Changing a nanobody against a bacterial DUF7716 domain-containing protein

The target is a DUF7716 domain-containing protein with this sequence: MNLDKFYRRKISISEVIDCARLFNDDDTDKFAKFPYIYISSDEDESILDLETVCYLDNGPKIMDGKEVFPDFVNENGLDILCSGDVFMDVYDDLDERYPNFTKDQFIDALNYYMDNDDYIEF

The starting nanobody, numbered sequentially along its chain, is: EVQLVESGGGLVQPGGSLRLSCAASGVISNIKDVGWFRQAPGKGREFVATHRIGKDTGRTNYADSVKGRFTISRDNAGNSVYLQMNSLRAEDTAVYYCLFRSRSPYLRNTYDNYWGQGTQVTVSS

Modelled complex:
Amino acid sequence: MNLDKFYRRKISISEVIDCARLFNDDDTDKFAKFPYIYISSDEDESILDLETVCYLDNGPKIMDGKEVFPDFVNENGLDILCSGDVFMDVYDDLDERYPNFTKDQFIDALNYYMDNDDYIEF
Amino acid sequence: EVQLVESGGGLVQPGGSLRLSCAASGVISNIKDVGWFRQAPGKGREFVATHRIGKDTGRTNYADSVKGRFTISRDNAGNSVYLQMNSLRAEDTAVYYCLFRSRSPYLRNTYDNYWGQGTQVTVSS
């Protein structure tokens, strides 16, 4: 699944979940990585919902012991919401245990994982 | 400072078997997945197998080139991961690395990677 057309532009968490579904269903490249998800530093990070505006881009690189974020992230005042790996682990857990999960359940699970470092149980 | 140590590599004939082990020297809290990667001379490190630790069983994935021949497993304590390699072929020759991923305390909502030092597997007549 090629997600490049969604990089570096405004996208809702609802749309990112759609991208995750397509990414999870496409097994043609098992080495592909889901992008990092970023939000504006001005956003209230304590409450995420499906309409929260975010951005997809590559992850930071470690250079001389420090994280170096992509130019787009720095130039637009963005912070990490989560890595693609974290996002997809939440997705995979729900897909395994609650295969008909809704987007509302996903955002609840994502908020729970970020707050508790554990997978939600409904 | 936690270190991962692989063992079980060696020289084996085509069609043979090896079992790789990877043990952590201490406690890695919040392990989210474990895996095996390999690197042949002149190539990048490539995915072999991973197991995501889930609420129930979790999810296991294999590279197509090893599916049906290799099996990833871990012990109940969670400090060791294994790779059973059957029906070995010359193209399986590589240095094999284990990977543990845990929740990072340094960057929010990311993982830290713990890599082993590698063990050589050579498949040759």

All structures and binding effects here are computed rather than measured.

It seems that p.Asn30Ser, placed in the starting binder as our baseline, is inconsequential for predicted binding. Asn30 in CDR1 hydrogen bonds to target Asp117, which the shorter serine only grazes. That bond looks dispensable, perhaps because binder Lys32 and Arg103 also engage Asp117, or because binder Lys55 picks up a contact with target Asp118. The baseline keeps Asn30.

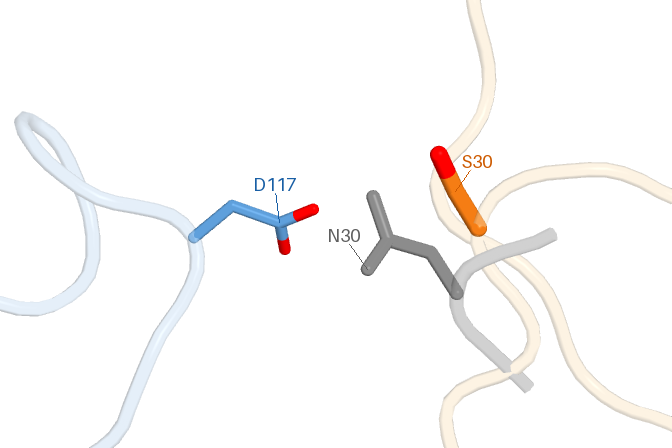
p.Asn30Ser beside target Asp117, with the old side chain gray, the new one orange and target residues blue. These views use one predicted model apiece and draw its polar contacts as dashes; the text goes by what most predictions agree on, which may be fewer bonds.

The p.Arg101Leu form of the binder is predicted to grip the target far less tightly than the baseline. Arg101 in CDR3 forms salt bridges with Asp85 and Asp89 on a target helix. Leucine has no charge to offer these carboxylates, a likely reason why the mutant cannot be placed on the target with confidence. Arg101 stays.

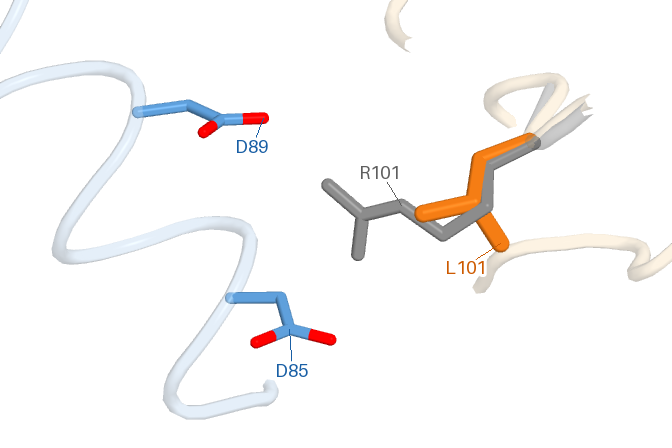
p.Arg101Leu laid onto the baseline pose, with target Asp85 and Asp89.

With p.Tyr111Phe, the predicted affinity for the target falls steeply. Tyr111 in CDR3 rests against target Asp85, Val86 and Asp89 and hydrogen bonds to target Asp89 and Tyr113. Phenylalanine lacks only the hydroxyl, yet no reliable binding pose emerges. This suggests that the ring alone is insufficient and the hydrogen bonds matter. The change is dropped.

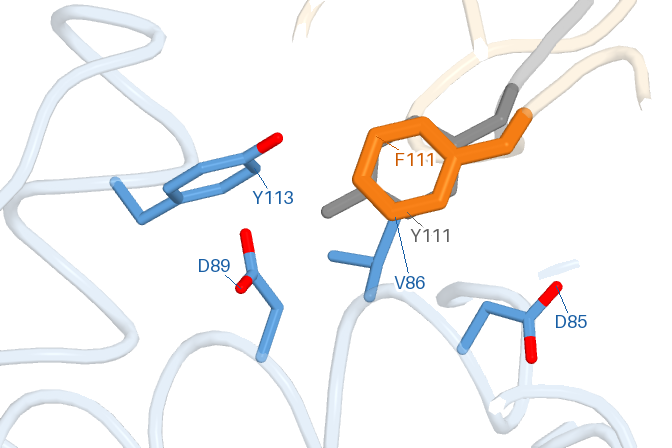
p.Tyr111Phe with target Asp85, Val86, Asp89 and Tyr113.

Against the baseline, the p.Thr57Phe mutant roughly ties on predicted affinity. Thr57 in CDR2 only brushes target Glu96, and the phenylalanine finds no lasting partner. Binder Arg45 and Lys55 gain contacts with target Phe31 and Asp118, respectively, without evident benefit. A large ring presumably adds little where it has nothing to lie against, and the baseline stands.

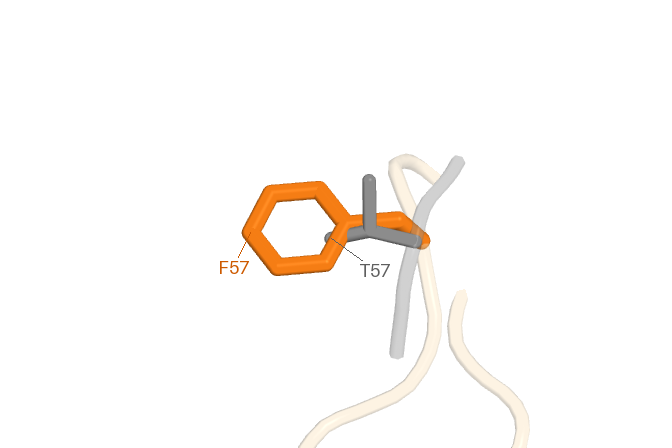
p.Thr57Phe with the old binder laid onto the new pose and no target residue near enough to draw.

Relative to the baseline, p.Leu107Arg makes the nanobody a poorer binder in the prediction. Leu107 in CDR3 leans on target Glu67. Arginine keeps that contact, adds a salt bridge to the same glutamate and reaches target Ile80, so the contacts do not explain the loss. Possibly the site prefers a hydrophobic side chain despite the nearby acid. Leu107 is retained.

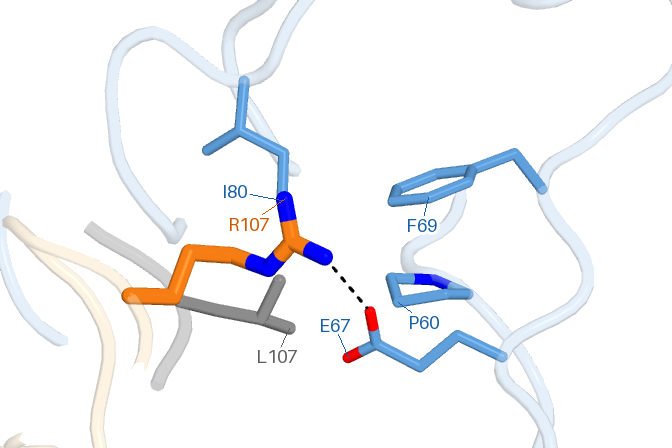
p.Leu107Arg with target Pro60, Glu67, Phe69 and Ile80.

Here is the binder carrying p.Asp56Thr, which about matches the baseline in modelled binding. Asp56 in CDR2 has no consistent target contact, and threonine just skims target Arg97 and Glu121, while binder Lys55 again meets target Asp118. Removing a negative charge might seem helpful against an acidic target, but this one probably lies too far out to matter. The baseline is unchanged.

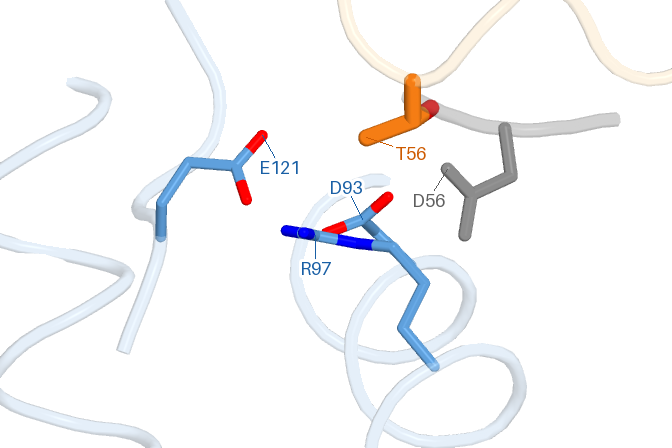
p.Asp56Thr with target Asp93, Arg97 and Glu121.

The pair p.Arg52His + p.Arg103Leu appears to make little difference to predicted binding. In CDR2, Arg52 lies against target Asp89, whereas histidine contacts and hydrogen bonds to target Tyr119. In CDR3, leucine preserves the contacts of Arg103 with target Tyr113 and Asp117 but cannot form its salt bridge to Asp117.

Elsewhere, binder Asn30 loses its hydrogen bond and Lys32 its salt bridge to that same aspartate, and binder Arg108 loses some contact with target Glu45. Binder Lys55 gains target Asp118. Gains and losses may cancel, but the two changes cannot be judged separately, and neither is kept.

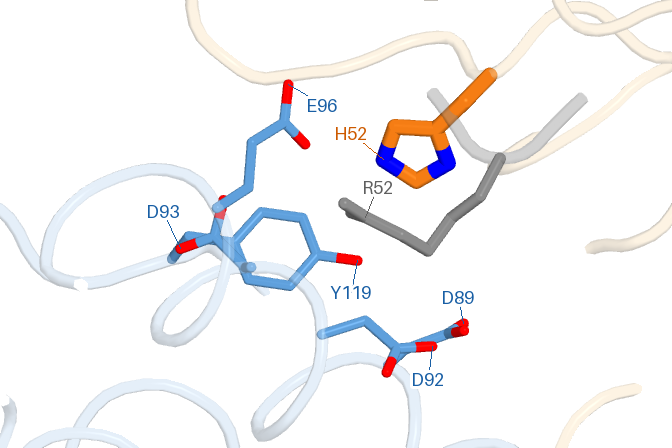
The p.Arg52His change with target Asp89, Asp92, Asp93, Glu96 and Tyr119.

The p.Arg108Asp form is expected to hold the target much more weakly than the baseline. Arg108 in CDR3 makes a salt bridge with target Glu45, lies along target Ile80 and hydrogen bonds to its backbone. Aspartate is much shorter and would face Glu45 with a like charge, which plausibly explains why no dependable pose is found. The baseline keeps Arg108.

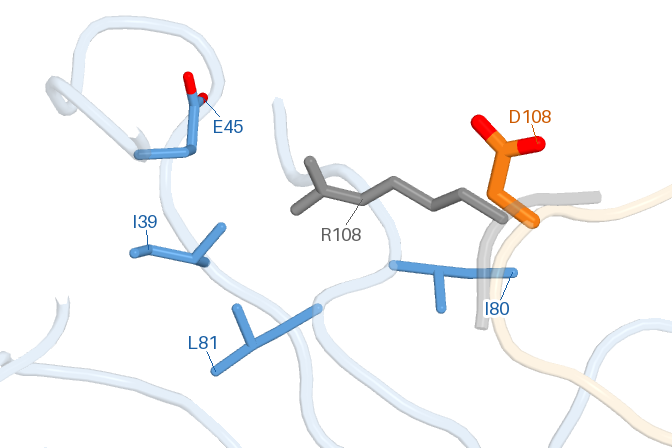
p.Arg108Asp with target Ile39, Glu45, Ile80 and Leu81.

With p.Tyr111Trp, computed affinity drops far below the baseline, and the model offers no trustworthy complex. Tryptophan is aromatic and can donate a hydrogen bond, but it is bulkier and its donor sits in a different place. It probably cannot reproduce the bonds from binder Tyr111 to target Asp89 and Tyr113, in line with the phenylalanine result. Tyrosine stays.

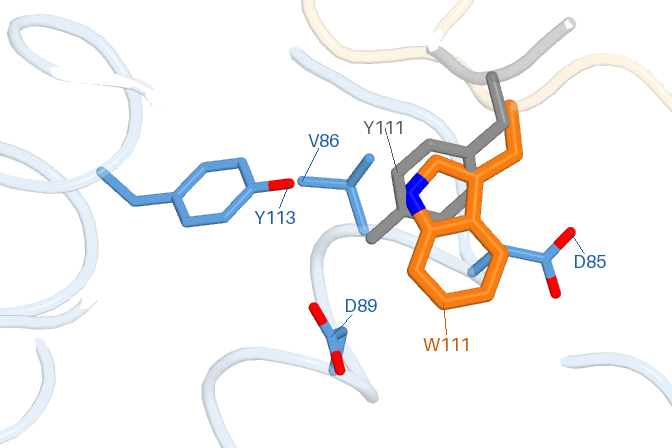
p.Tyr111Trp with target Asp85, Val86, Asp89 and Tyr113.

Against the baseline, p.Leu107Ile + p.Arg108Lys wins on predicted affinity. Where binder Leu107 met only target Glu67, isoleucine also reaches target Pro60 and Ile80. Binder Lys108 keeps the salt bridge with target Glu45 and the contact with Ile80, though it lacks arginine's hydrogen bond to the Ile80 backbone. A broader hydrophobic fit next to a preserved positive charge is a reasonable explanation, but neither change can take the credit alone. This mutant becomes the baseline.

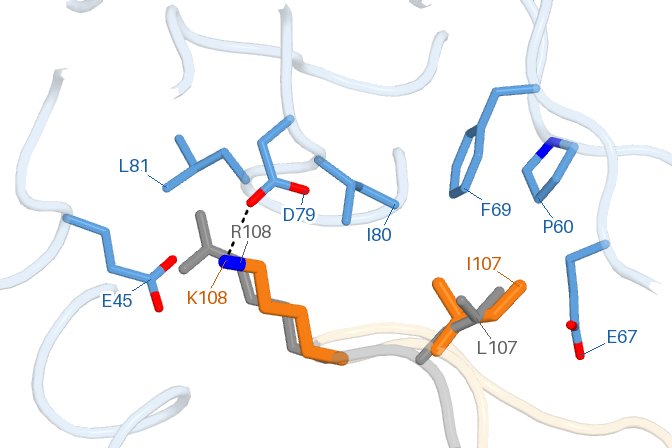
p.Leu107Ile + p.Arg108Lys with target Glu45, Pro60, Glu67, Phe69, Asp79, Ile80 and Leu81.

Relative to this baseline, p.Arg101Asn gives a far poorer predicted binder. The short, neutral asparagine makes no stable target contact, so the salt bridges to target Asp85 and Asp89 disappear, and the pose moves. Binder Arg59 gains target Asp93 and a salt bridge to Glu96, but binder Asn30, Arg52 and Lys55 lose interactions with target Asp117, Glu96 and Glu121, respectively. Taken with the leucine result, this points to a need for a long, positively charged side chain. Arg101 remains.

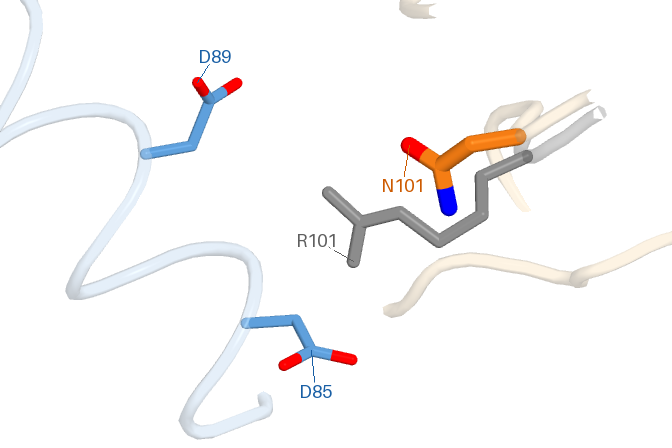
p.Arg101Asn with target Asp85 and Asp89.

Next is the binder carrying p.Thr110Ser, which outperforms the baseline in computed binding. Thr110 in CDR3 presses against target Ser83, while serine only lightly touches target Tyr36, Ile80, Ser83 and Val86. The gains appear at other binder residues: Lys108 now hydrogen bonds to the backbone of target Ile80, Ile107 trades Ile80 for target Ile62, and Lys55 reaches target Tyr119. Removing a methyl group may let the loop settle more comfortably. Ser110 joins the baseline.

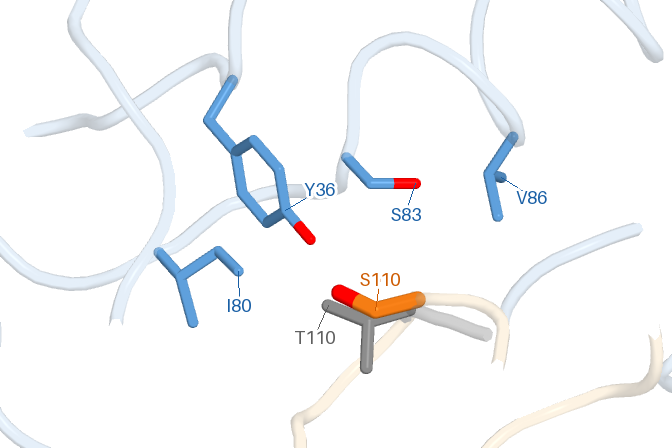
p.Thr110Ser with target Tyr36, Ile80, Ser83 and Val86.

It seems that p.Arg52Gly + p.Ile53Leu, placed in the baseline, is unfavorable to predicted binding. In this baseline, binder Arg52 touches target Asp89 and forms salt bridges with target Asp92, Asp93 and Glu96, while binder Ile53 grazes target Tyr119. Neither replacement maintains a target contact.

The binder repositions, and its Asn30 and Lys32 lose their bonds to target Asp117. New bonds from binder Lys32 to target Tyr119, Lys55 to the Asn116 backbone and Arg59 to Asp93 apparently fail to compensate. Losing the arginine is the likelier cause, although the pairing leaves that unproven. Both changes are discarded.

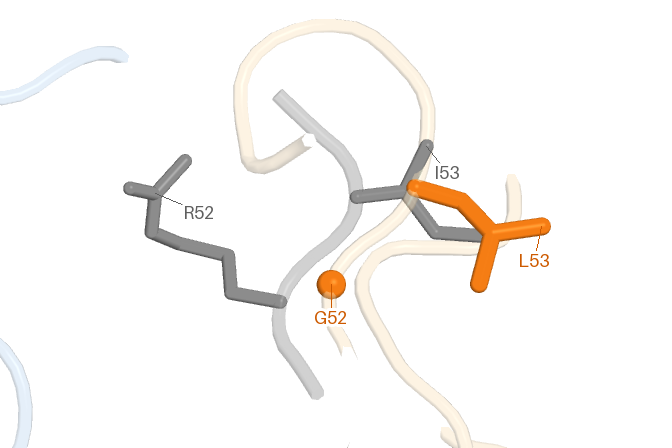
p.Arg52Gly + p.Ile53Leu with the old binder laid onto the new pose and no target residue near enough to draw.

The p.Asp33Arg form is predicted to grip the target more tightly than the baseline. Asp33 in CDR1 sits close to target Asp89, like charge against like charge, and arginine turns that into a salt bridge. Binder Arg101 gives up its own bridge to Asp89, binder Phe47 loses contact with target Lys30, and binder Arg103 gains contact with target Tyr113. Replacing repulsion with attraction probably outweighs the losses. Arg33 is carried forward.

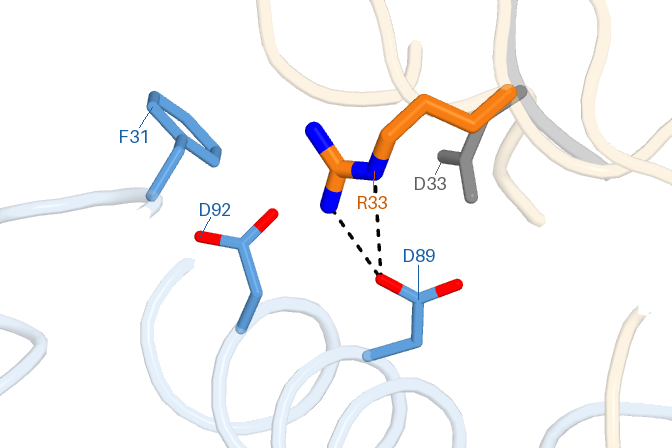
p.Asp33Arg with target Phe31, Asp89 and Asp92.

With p.Tyr111Asn, predicted affinity falls sharply from the new baseline, and no convincing pose remains. Asparagine can hydrogen bond, but it has no ring to lay against target Asp85, Val86 and Asp89, and is probably too short to link target Asp89 and Tyr113 as tyrosine does. Together, the substitutions at binder position 111 suggest that both ring and hydroxyl are needed. The change is rejected.

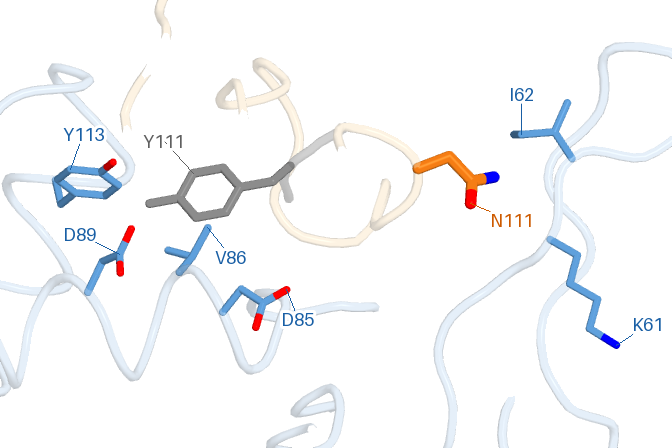
p.Tyr111Asn laid onto the baseline pose, with target Lys61, Ile62, Asp85, Val86, Asp89 and Tyr113.

The best design overall is p.Asp33Arg + p.Leu107Ile + p.Arg108Lys + p.Thr110Ser. It is predicted to bind far better than the starting nanobody, with a confidently modelled interface.

Its sequence is: EVQLVESGGGLVQPGGSLRLSCAASGVISNIKRVGWFRQAPGKGREFVATHRIGKDTGRTNYADSVKGRFTISRDNAGNSVYLQMNSLRAEDTAVYYCLFRSRSPYIKNSYDNYWGQGTQVTVSS

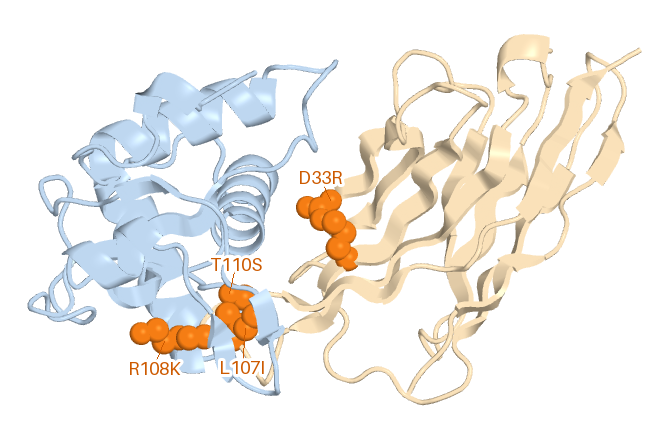
The final complex, with the target pale blue, the binder pale orange and side chains that differ from the start as orange spheres.

For this target, the predictions favor positive charges facing its acidic helix. That means binder Arg101 at target Asp85, Arg33 at Asp89, and probably Arg52 at Asp92, Asp93 and Glu96, though histidine at 52 is tolerated alongside Leu103 in the starting design. They also favor tyrosine specifically at binder position 111, bonded to target Asp89 and Tyr113.

Along the rest of CDR3, the favored combination is a hydrophobic Ile107 against target Pro60 and Ile62, a positive Lys108 at target Glu45, and a small Ser110. Binder Asn109 bonds to the backbone of target Leu81 and Ser83, and binder Arg59 bridges to target Asp92 and Asp95, but neither is tested by a change. Binder positions 30, 56 and 57 look forgiving for the substitutions tried.

The predictions argue against acidic binder residues at 33 or 108, neutral ones at 101, and replacing Tyr111 even with another aromatic. They also argue against arginine at 107, where an added salt bridge comes with weaker predicted binding, so positive charge is favored only at particular positions.